Designing a minibinder for a condensin complex subunit 1 C-terminal domain-containing protein

The eukaryotic target, possibly one domain of the full protein: MDPLTVGLVHPDGSAILIASENNDVDDDEVLLAMAEELGVFIPYVGGVEYAHVLLPPLETLCSVEETCVRDKAVESLCHIGAQMRESNLVDWFAPLVKRLAAGEWFTSRVSSCGLFHIAYPRAPDQLKAELRSMYSQFCQDDMPMVRRAAALNLGKFAATIEPNQLKTDILSLRTVALSFGQYN

The 67-residue starting binder: MLTEAEKRKARRLGLSDAEYKRDKKAFAKELREKRDSGEISEDEFQQKLGKLYDGLDEKFEEFVRSR

The two are predicted to dock like this:
């Protein structure tokens, strides 16, 4: 595997496109490759115990404007998160999901919708309740792209939720999500 | 790399994927300039940008045809 090339990444995520040397057309291809490579990089950081070092660059990539880059970053985070031990998931992965979910940029919130099914099954009860509450808020998010992302990811998230919690929390979410088809 | 919705719109507009991506970035730059000047609010900017990246922005089609 070739070494990972580290590009310039702004904290707000909007300037990720500056990672390319000289060609604006190729910037998202470089970011896409970076998102993909990070998803398989656990052996190169010392194994699953150190997987958390891969999270910050992927969190940044989850906020970029290009949809294909964000989708790949979410996919890679899902692969990494599924391998993390519970303590690291609670200490590193769940806080990442919460930061994206609270993001001022709609792209961050869109990306977070695809991560809840990874964080939820192994979370302690208090964190599980927080995740359900945050997901419920997405169904009423001001941005239609976020409501659409919540609807698209609801099935896989709901599949991880305890049946008794589905009756009280998720039926409300399903009703709101089903109404999104009339929005433009 | 374009989404499937964007690829369909590119074909309808007679653009290659590369041409579509180039025009999309130019249009996004115009939206940022309008936000920075105060012509549109931050909320308006994010809604228009999201529509652009979902392939749903009708003003983008006008922008492409004007070039």
């Amino acid at each position: 595997m070739d070494p990972l090339t580290v590009g310039l990444v702004h904290p707000d995520g909007s300037a990720i496109l500056i990672a390319s040397e000289n060609n604006d057309v190729d910037d998202d291809e470089v970011l896409l490759a970076m998102a993909e490579e990070l998803g398989v990089f656990i052996p190169y950081v010392g194994g699953v115990e150190y997987a958390h070092v891969l999270l910050p660059p992927l969190e940044t990539l989850c906020s970029v404007e290009e949809t294909c880059v964000r989708d790949k970053a979410v996919e890679s985070l899902c692969h990494i998160g599924a391998q993390m031990r519970e303590s690291n998931l609670v200490d590193w992965f769940a806080p990442l999901v919460k930061r994206l979910a609270a993001g001022e940029w709609f792209t961050s919130r869109v990306s977070s919708c695809g991560l809840f099914h990874i964080a939820y099954p192994r979370a302690p009860d208090q964190l599980k309740a927080e995740l359900r509450s945050m997901y419920s808020q997405f169904c009423q998010d001001d941005m239609p792209m976020v409501r659409r992302a919540a609807a698209l990811n609801l099935g896989k998230f709901a599949a991880t939720i305890e049946p008794n919690q589905l009756k009280t929390d998720i039926l409300s979410l399903r009703t709101v999500a089903l109404s999104f088809g009339q929005y433009n | 790399m374009l989404t499937e919705a964007e690829k369909r719109k590119a074909r309808r507009l007679g653009l290659s994927d590369a041409e579509y991506k180039r025009d999309k970035k130019a249009f996004a730059k115009e939206l940022r300039e309008k936000r920075d000047s105060g012509e549109i609010s931050e909320d308006e900017f994010q809604q228009k940008l999201g529509k652009l990246y979902d392939g749903l922005d009708e003003k983008f089609e006008e922008f492409v045809r004007s070039r």

The site on the target includes an acidic stretch from E21 to E29, the acidic loop pair E65 and E66, and a more hydrophobic region around W105, F106, M143 and M145. The binder faces it with its N-terminal loop and its second and third helices. All structures and effects on binding here are a prediction model's estimates, and none has been measured. Every mutation is in the binder, and each design is compared with the parent, the best design so far.

What happens with K21L in helix 2, together with G50W and K51V in helix 3? Predicted affinity falls sharply, and the model cannot place the binder reliably. Binder K21 had a salt bridge to target D28 and a hydrogen bond to the backbone of target V25, and leucine can supply neither. Tryptophan may also crowd position 50, where glycine just grazes target F106 and M145. Binder K51 had no lasting contact. The three effects cannot be separated.

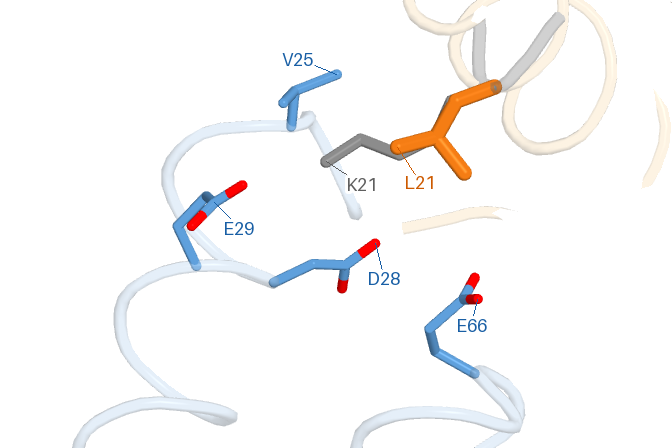
K21L beside target V25, D28, E29 and E66, with the old side chain gray, the new one orange and target residues blue. In every panel, a dashed line is a polar contact in that particular model; the discussion ignores those that don't recur across predictions.

How does Q47H, in helix 3, fare? It is a better predicted binder and becomes the parent. Glutamine only brushed target M143 and M145, whereas histidine rests against M143 and P144, probably because a flat ring suits that nonpolar surface. Binder D54 also gains contact with target M145 and a salt bridge to R148, while binder Q46 loses touch with target M143.

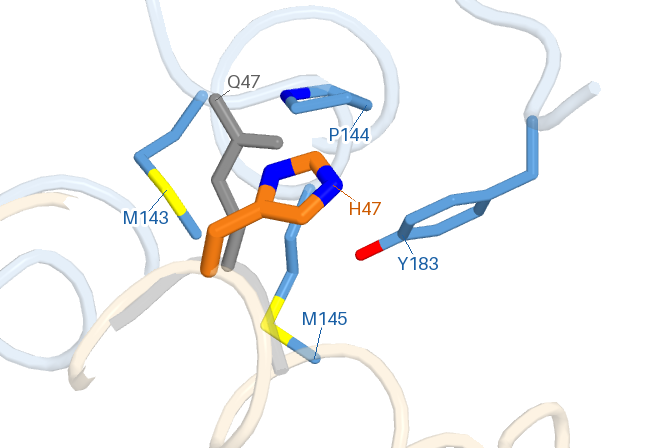
Q47H with target M143, P144, M145 and Y183.

What does Y53L do, further along that helix? Predicted affinity rises, and the mutation is kept. Tyrosine lay against target E65 and E66 and hydrogen-bonded to E65. Leucine gives up that bond, stays against E65 and now meets target F106. A snug hydrophobic fit seems to be worth more here than the hydroxyl's bond.

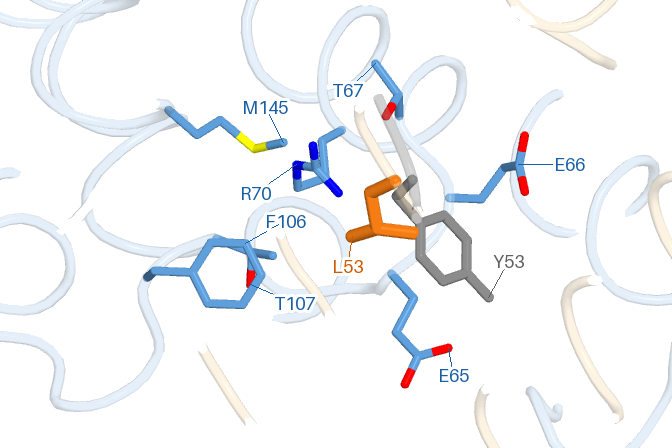
Y53L among target E65, E66, T67, R70, F106, T107 and M145.

Does R22Q, in helix 2, make a difference? It is predicted to be neutral, so the parent stays. Neither side chain holds a steady contact with the target, which probably explains why removing a positive charge matters so little.

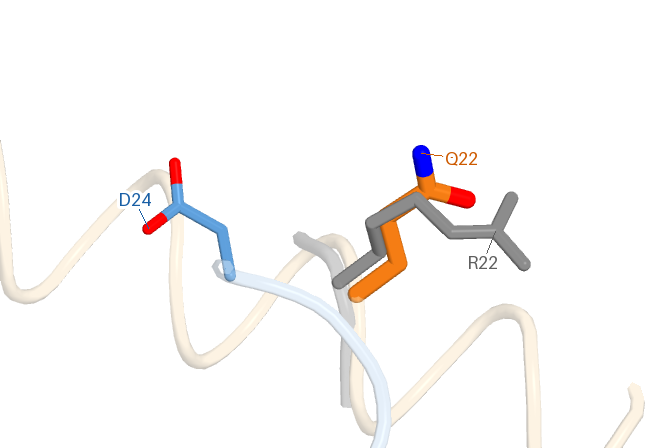
R22Q and target D24.

What about T3S in the N-terminal loop, with Q46S, L49E and L53F in helix 3? This design is far less likely to bind, by the model, which finds no dependable arrangement for it. Binder T3 touched target T67, and binder Q46 hydrogen-bonded to the backbone of target E104 and F106, which serine may be too short to reach. Both leucines leaned on target E65 and F106. Glutamate at 49 would bring like charges together, and phenylalanine at 53 adds bulk. Any of these could contribute.

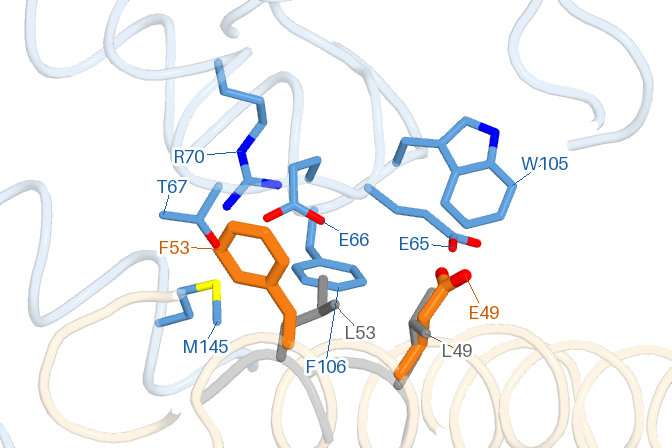
L53F and L49E, laid onto the earlier design's pose, with target E65, E66, T67, R70, W105 and F106.

How do M1L at the N-terminus, A18R in helix 2 and D54E in helix 3 work together? The design is predicted to bind more tightly, and all three carry forward. Binder L1 keeps methionine's contact with target C68, adds L32 and makes a backbone hydrogen bond to D28. Where alanine scarcely reached target V25, arginine lies against it and pairs with D26, a natural match for this acidic stretch. Binder E54 retains aspartate's contacts with target M145 and R148. Elsewhere, binder K21 gains a salt bridge to target E29, while binder K24 and K25 lose theirs to target E66 and D28. No single mutation can be credited.

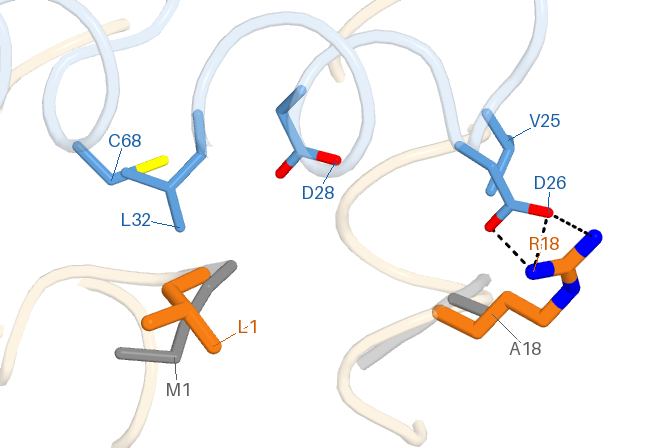
M1L and A18R with target V25, D26, D28, L32 and C68.

What follows from K21R in helix 2, plus H47N and L49G in helix 3? The result is a much poorer predicted binder, with no trustworthy placement. Arginine preserves the charge that binder K21 offered to target D28 and E29. Asparagine replaces a histidine that touched target M143 and hydrogen-bonded to the backbone of D142. Glycine removes the side chain against target E65 and F106 and tends to destabilize helices, making it a plausible but unproven cause.

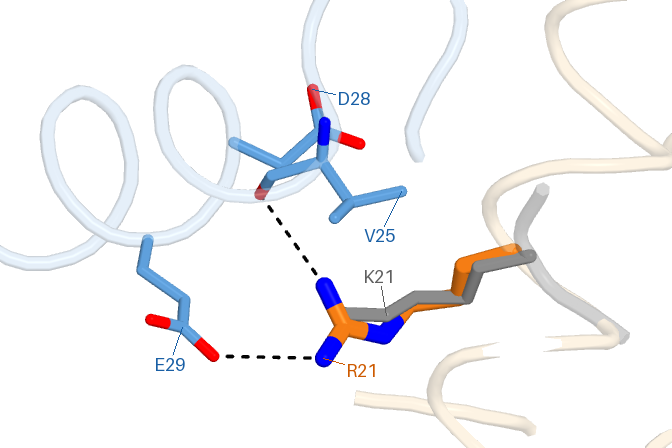
K21R beside target V25, D28 and E29.

What is the effect of L49Y alone? It is predicted to be deleterious. Tyrosine keeps leucine's contacts with target E65 and F106, adds target M1 and W105, and hydrogen-bonds to E65. Meanwhile, binder K25 replaces binder R32 as the salt-bridge partner of E65. The added contacts do not explain the decline, though the large ring may fit awkwardly.

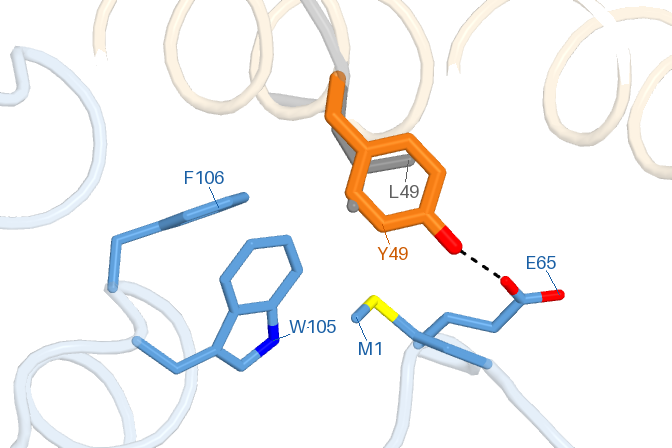
L49Y with target M1, E65, W105 and F106.

How does E54V, in helix 3, compare with the parent? It is predicted to bind more weakly. Valine still touches target M145 but cannot form glutamate's salt bridge to R148, and binder H47 loses its bond to the backbone of target D142. The missing charge may be responsible, as may valine's poorer fit to helical geometry.

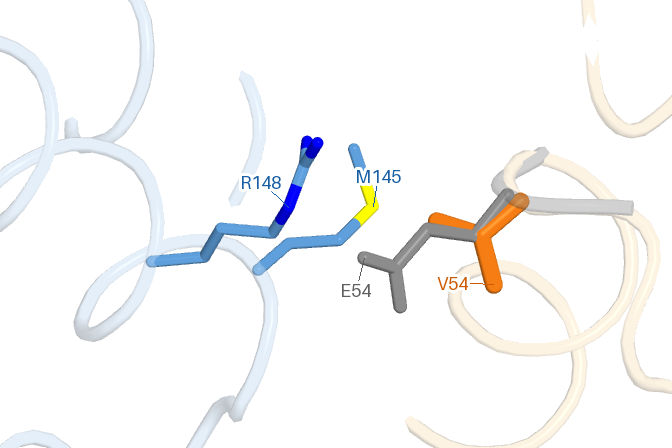
E54V with target M145 and R148.

What if K21R is combined with E42Y and F45L in helix 3? Predicted affinity drops steeply, and the binder's position becomes uncertain. Binder K21 was paired with target D28 and E29, binder E42 was at the edge of target W105, and binder F45 sat against that tryptophan. Losing the aromatic ring at 45 could explain the result, but that mutation is not tested alone.

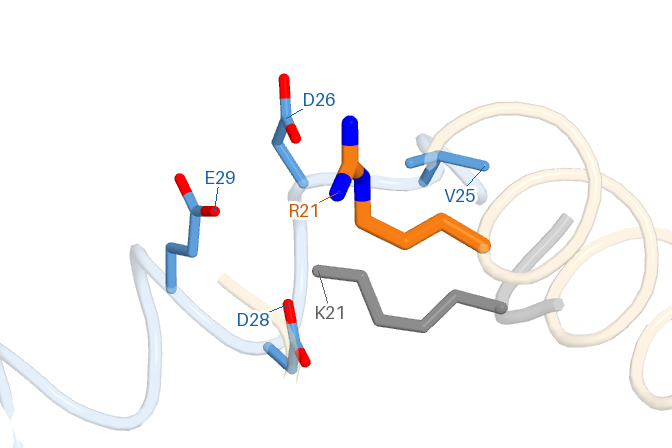
K21R, laid onto the earlier design's pose, near target V25, D26, D28 and E29.

What does L49V do? Predicted affinity is about level, and the parent is retained. Valine keeps target F106 and trades E65 for W105. Salt bridges from binder K21 to target E29 and from binder R32 to target E65 disappear at little apparent cost. A smaller aliphatic side chain seems adequate here.

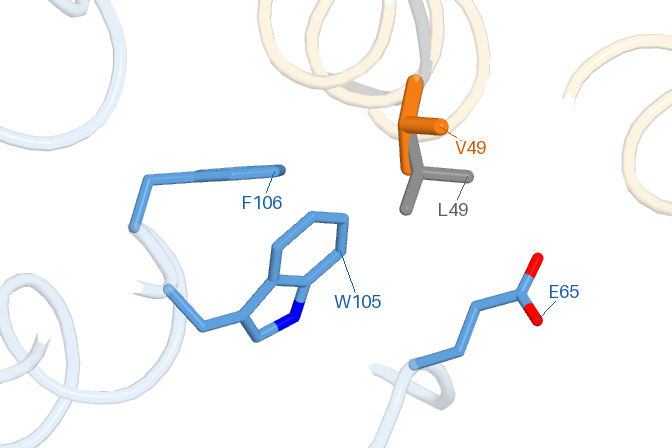
L49V with target E65, W105 and F106.

Does the reversion L1M change anything? The design is about as likely to bind, by the model, so leucine stays. Methionine keeps target C68 but loses L32 and the backbone bond to D28. Binder K24 regains target E66 as binder K21 lets go of target E29. This suggests that the earlier three-mutation gain owed little to M1L.

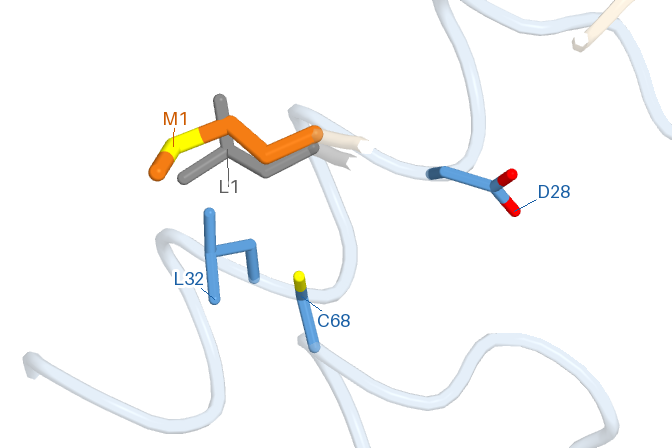
L1M with target D28, L32 and C68.

What happens with L53D? It is predicted to be strongly deleterious. Aspartate hydrogen-bonds to target T67 and forms a salt bridge with R70, but abandons leucine's contacts with E65 and F106. Binder K21 also loses its packing against target D28, and binder H47 its bond to target D142. The new polar bonds probably cannot repay the lost hydrophobic contact and the cost of placing a negative charge near target E65.

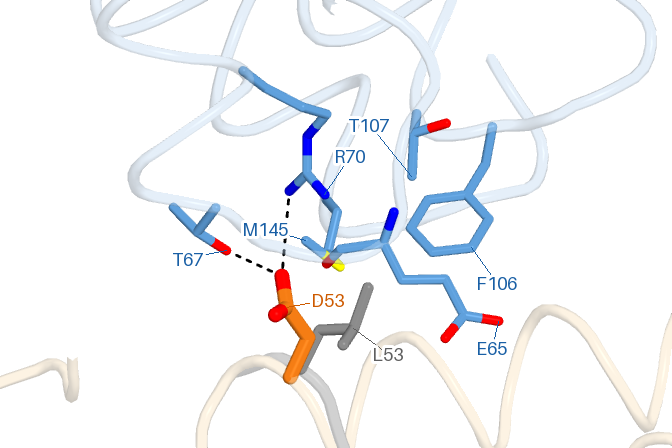
L53D among target E65, T67, R70, F106, T107 and M145.

How do K21R and A28Q in helix 2 fare with E42Y and L49M in helix 3? They give a better predicted binder, which becomes the parent. Binder R21 keeps the salt bridge to target E29, loses D28 and hydrogen-bonds to the backbone of V25. Binder Q28 hydrogen-bonds to target E65 and E66, where alanine only skimmed E65. Tyrosine at 42 settles against target W105, and methionine at 49 preserves leucine's contacts. Binder K24 and K25 gain salt bridges to target E66 and E21, although the backbone bonds involving binder L1 and H47 are lost. Credit belongs to the group. Since K21R and E42Y are tolerated here, suspicion for the earlier setbacks shifts toward F45L and toward H47N or L49G.

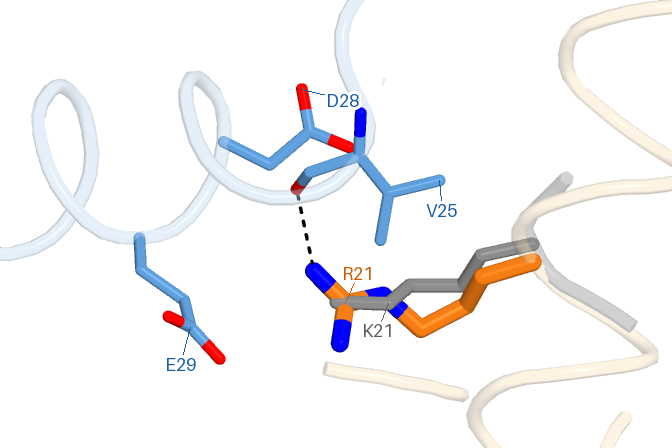
K21R next to target V25, D28 and E29.

What does Q46I, in helix 3, do? The design is predicted to bind far more weakly. Isoleucine still touches target W105, F106 and M143, but cannot make glutamine's hydrogen bonds to the backbone of E104 and F106. Binder Y42 also slips off target W105, and binder E6 comes close to the like-charged target E66. The amide probably anchors helix 3 in a way that hydrophobic contact cannot.

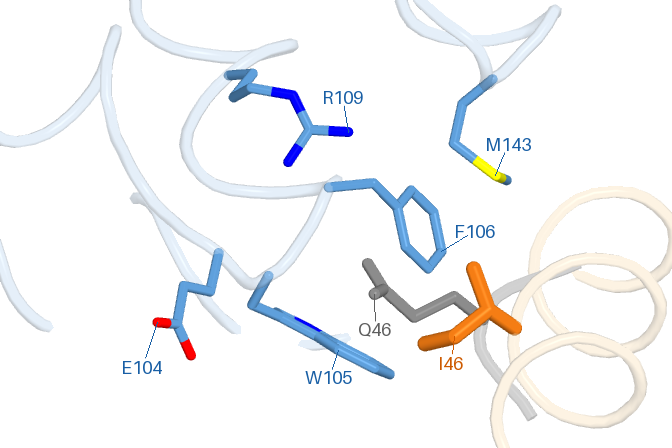
Q46I with target E104, W105, F106, R109 and M143.

What about K9N in helix 1, K29R in helix 2 and R67Q at the C-terminus? Together they are predicted to be neutral and are not kept. None of the original residues holds the target steadily. Of the replacements, only R29 brushes it, at target N23, which binder K25 stops touching. These positions appear peripheral.

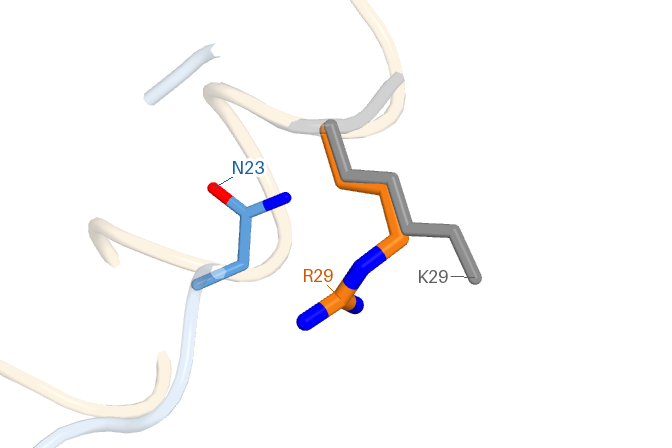
K29R and target N23.

The best design carries M1L, A18R, K21R, A28Q, E42Y, Q47H, L49M, Y53L and D54E. It is a far better predicted binder than the start, with a confidently modelled interface.

Its sequence: LLTEAEKRKARRLGLSDREYRRDKKAFQKELREKRDSGEISYDEFQHKMGKLLEGLDEKFEEFVRSR

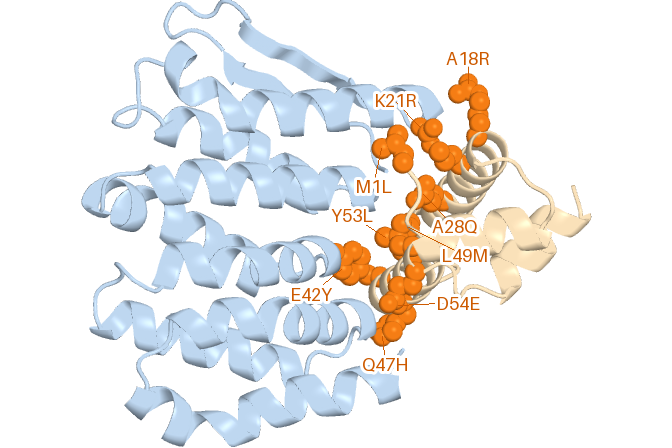
The final complex, with the target pale blue, the binder pale orange and side chains that differ from the start as orange spheres.

For this target, the predictions favor a mostly hydrophobic helix 3 held by a polar anchor. Binder position 46 wants glutamine to bond to the backbone of target E104 and F106. Position 53 favors leucine against target F106, position 49 a moderate nonpolar side chain (leucine, valine or methionine), and position 47 histidine against target M143. Glutamate beats valine at 54, although its salt bridge to target R148 is absent from the final model.

On evidence from combined mutations, the predictions also favor aromatic rings at binder 42 and 45 against target W105, positive charges at binder 18 and 21 facing target D26 and E29, and glutamine at binder 28 beside target E65 and E66. Binder K24, K25 and R32 add further charge pairing, and position 1 accepts leucine or methionine. The clearest things to avoid are aspartate at 53, isoleucine at 46 and tyrosine at 49. Glycine or glutamate at 49, and leucine at 21 or 45, also look risky, though they appear only alongside other mutations.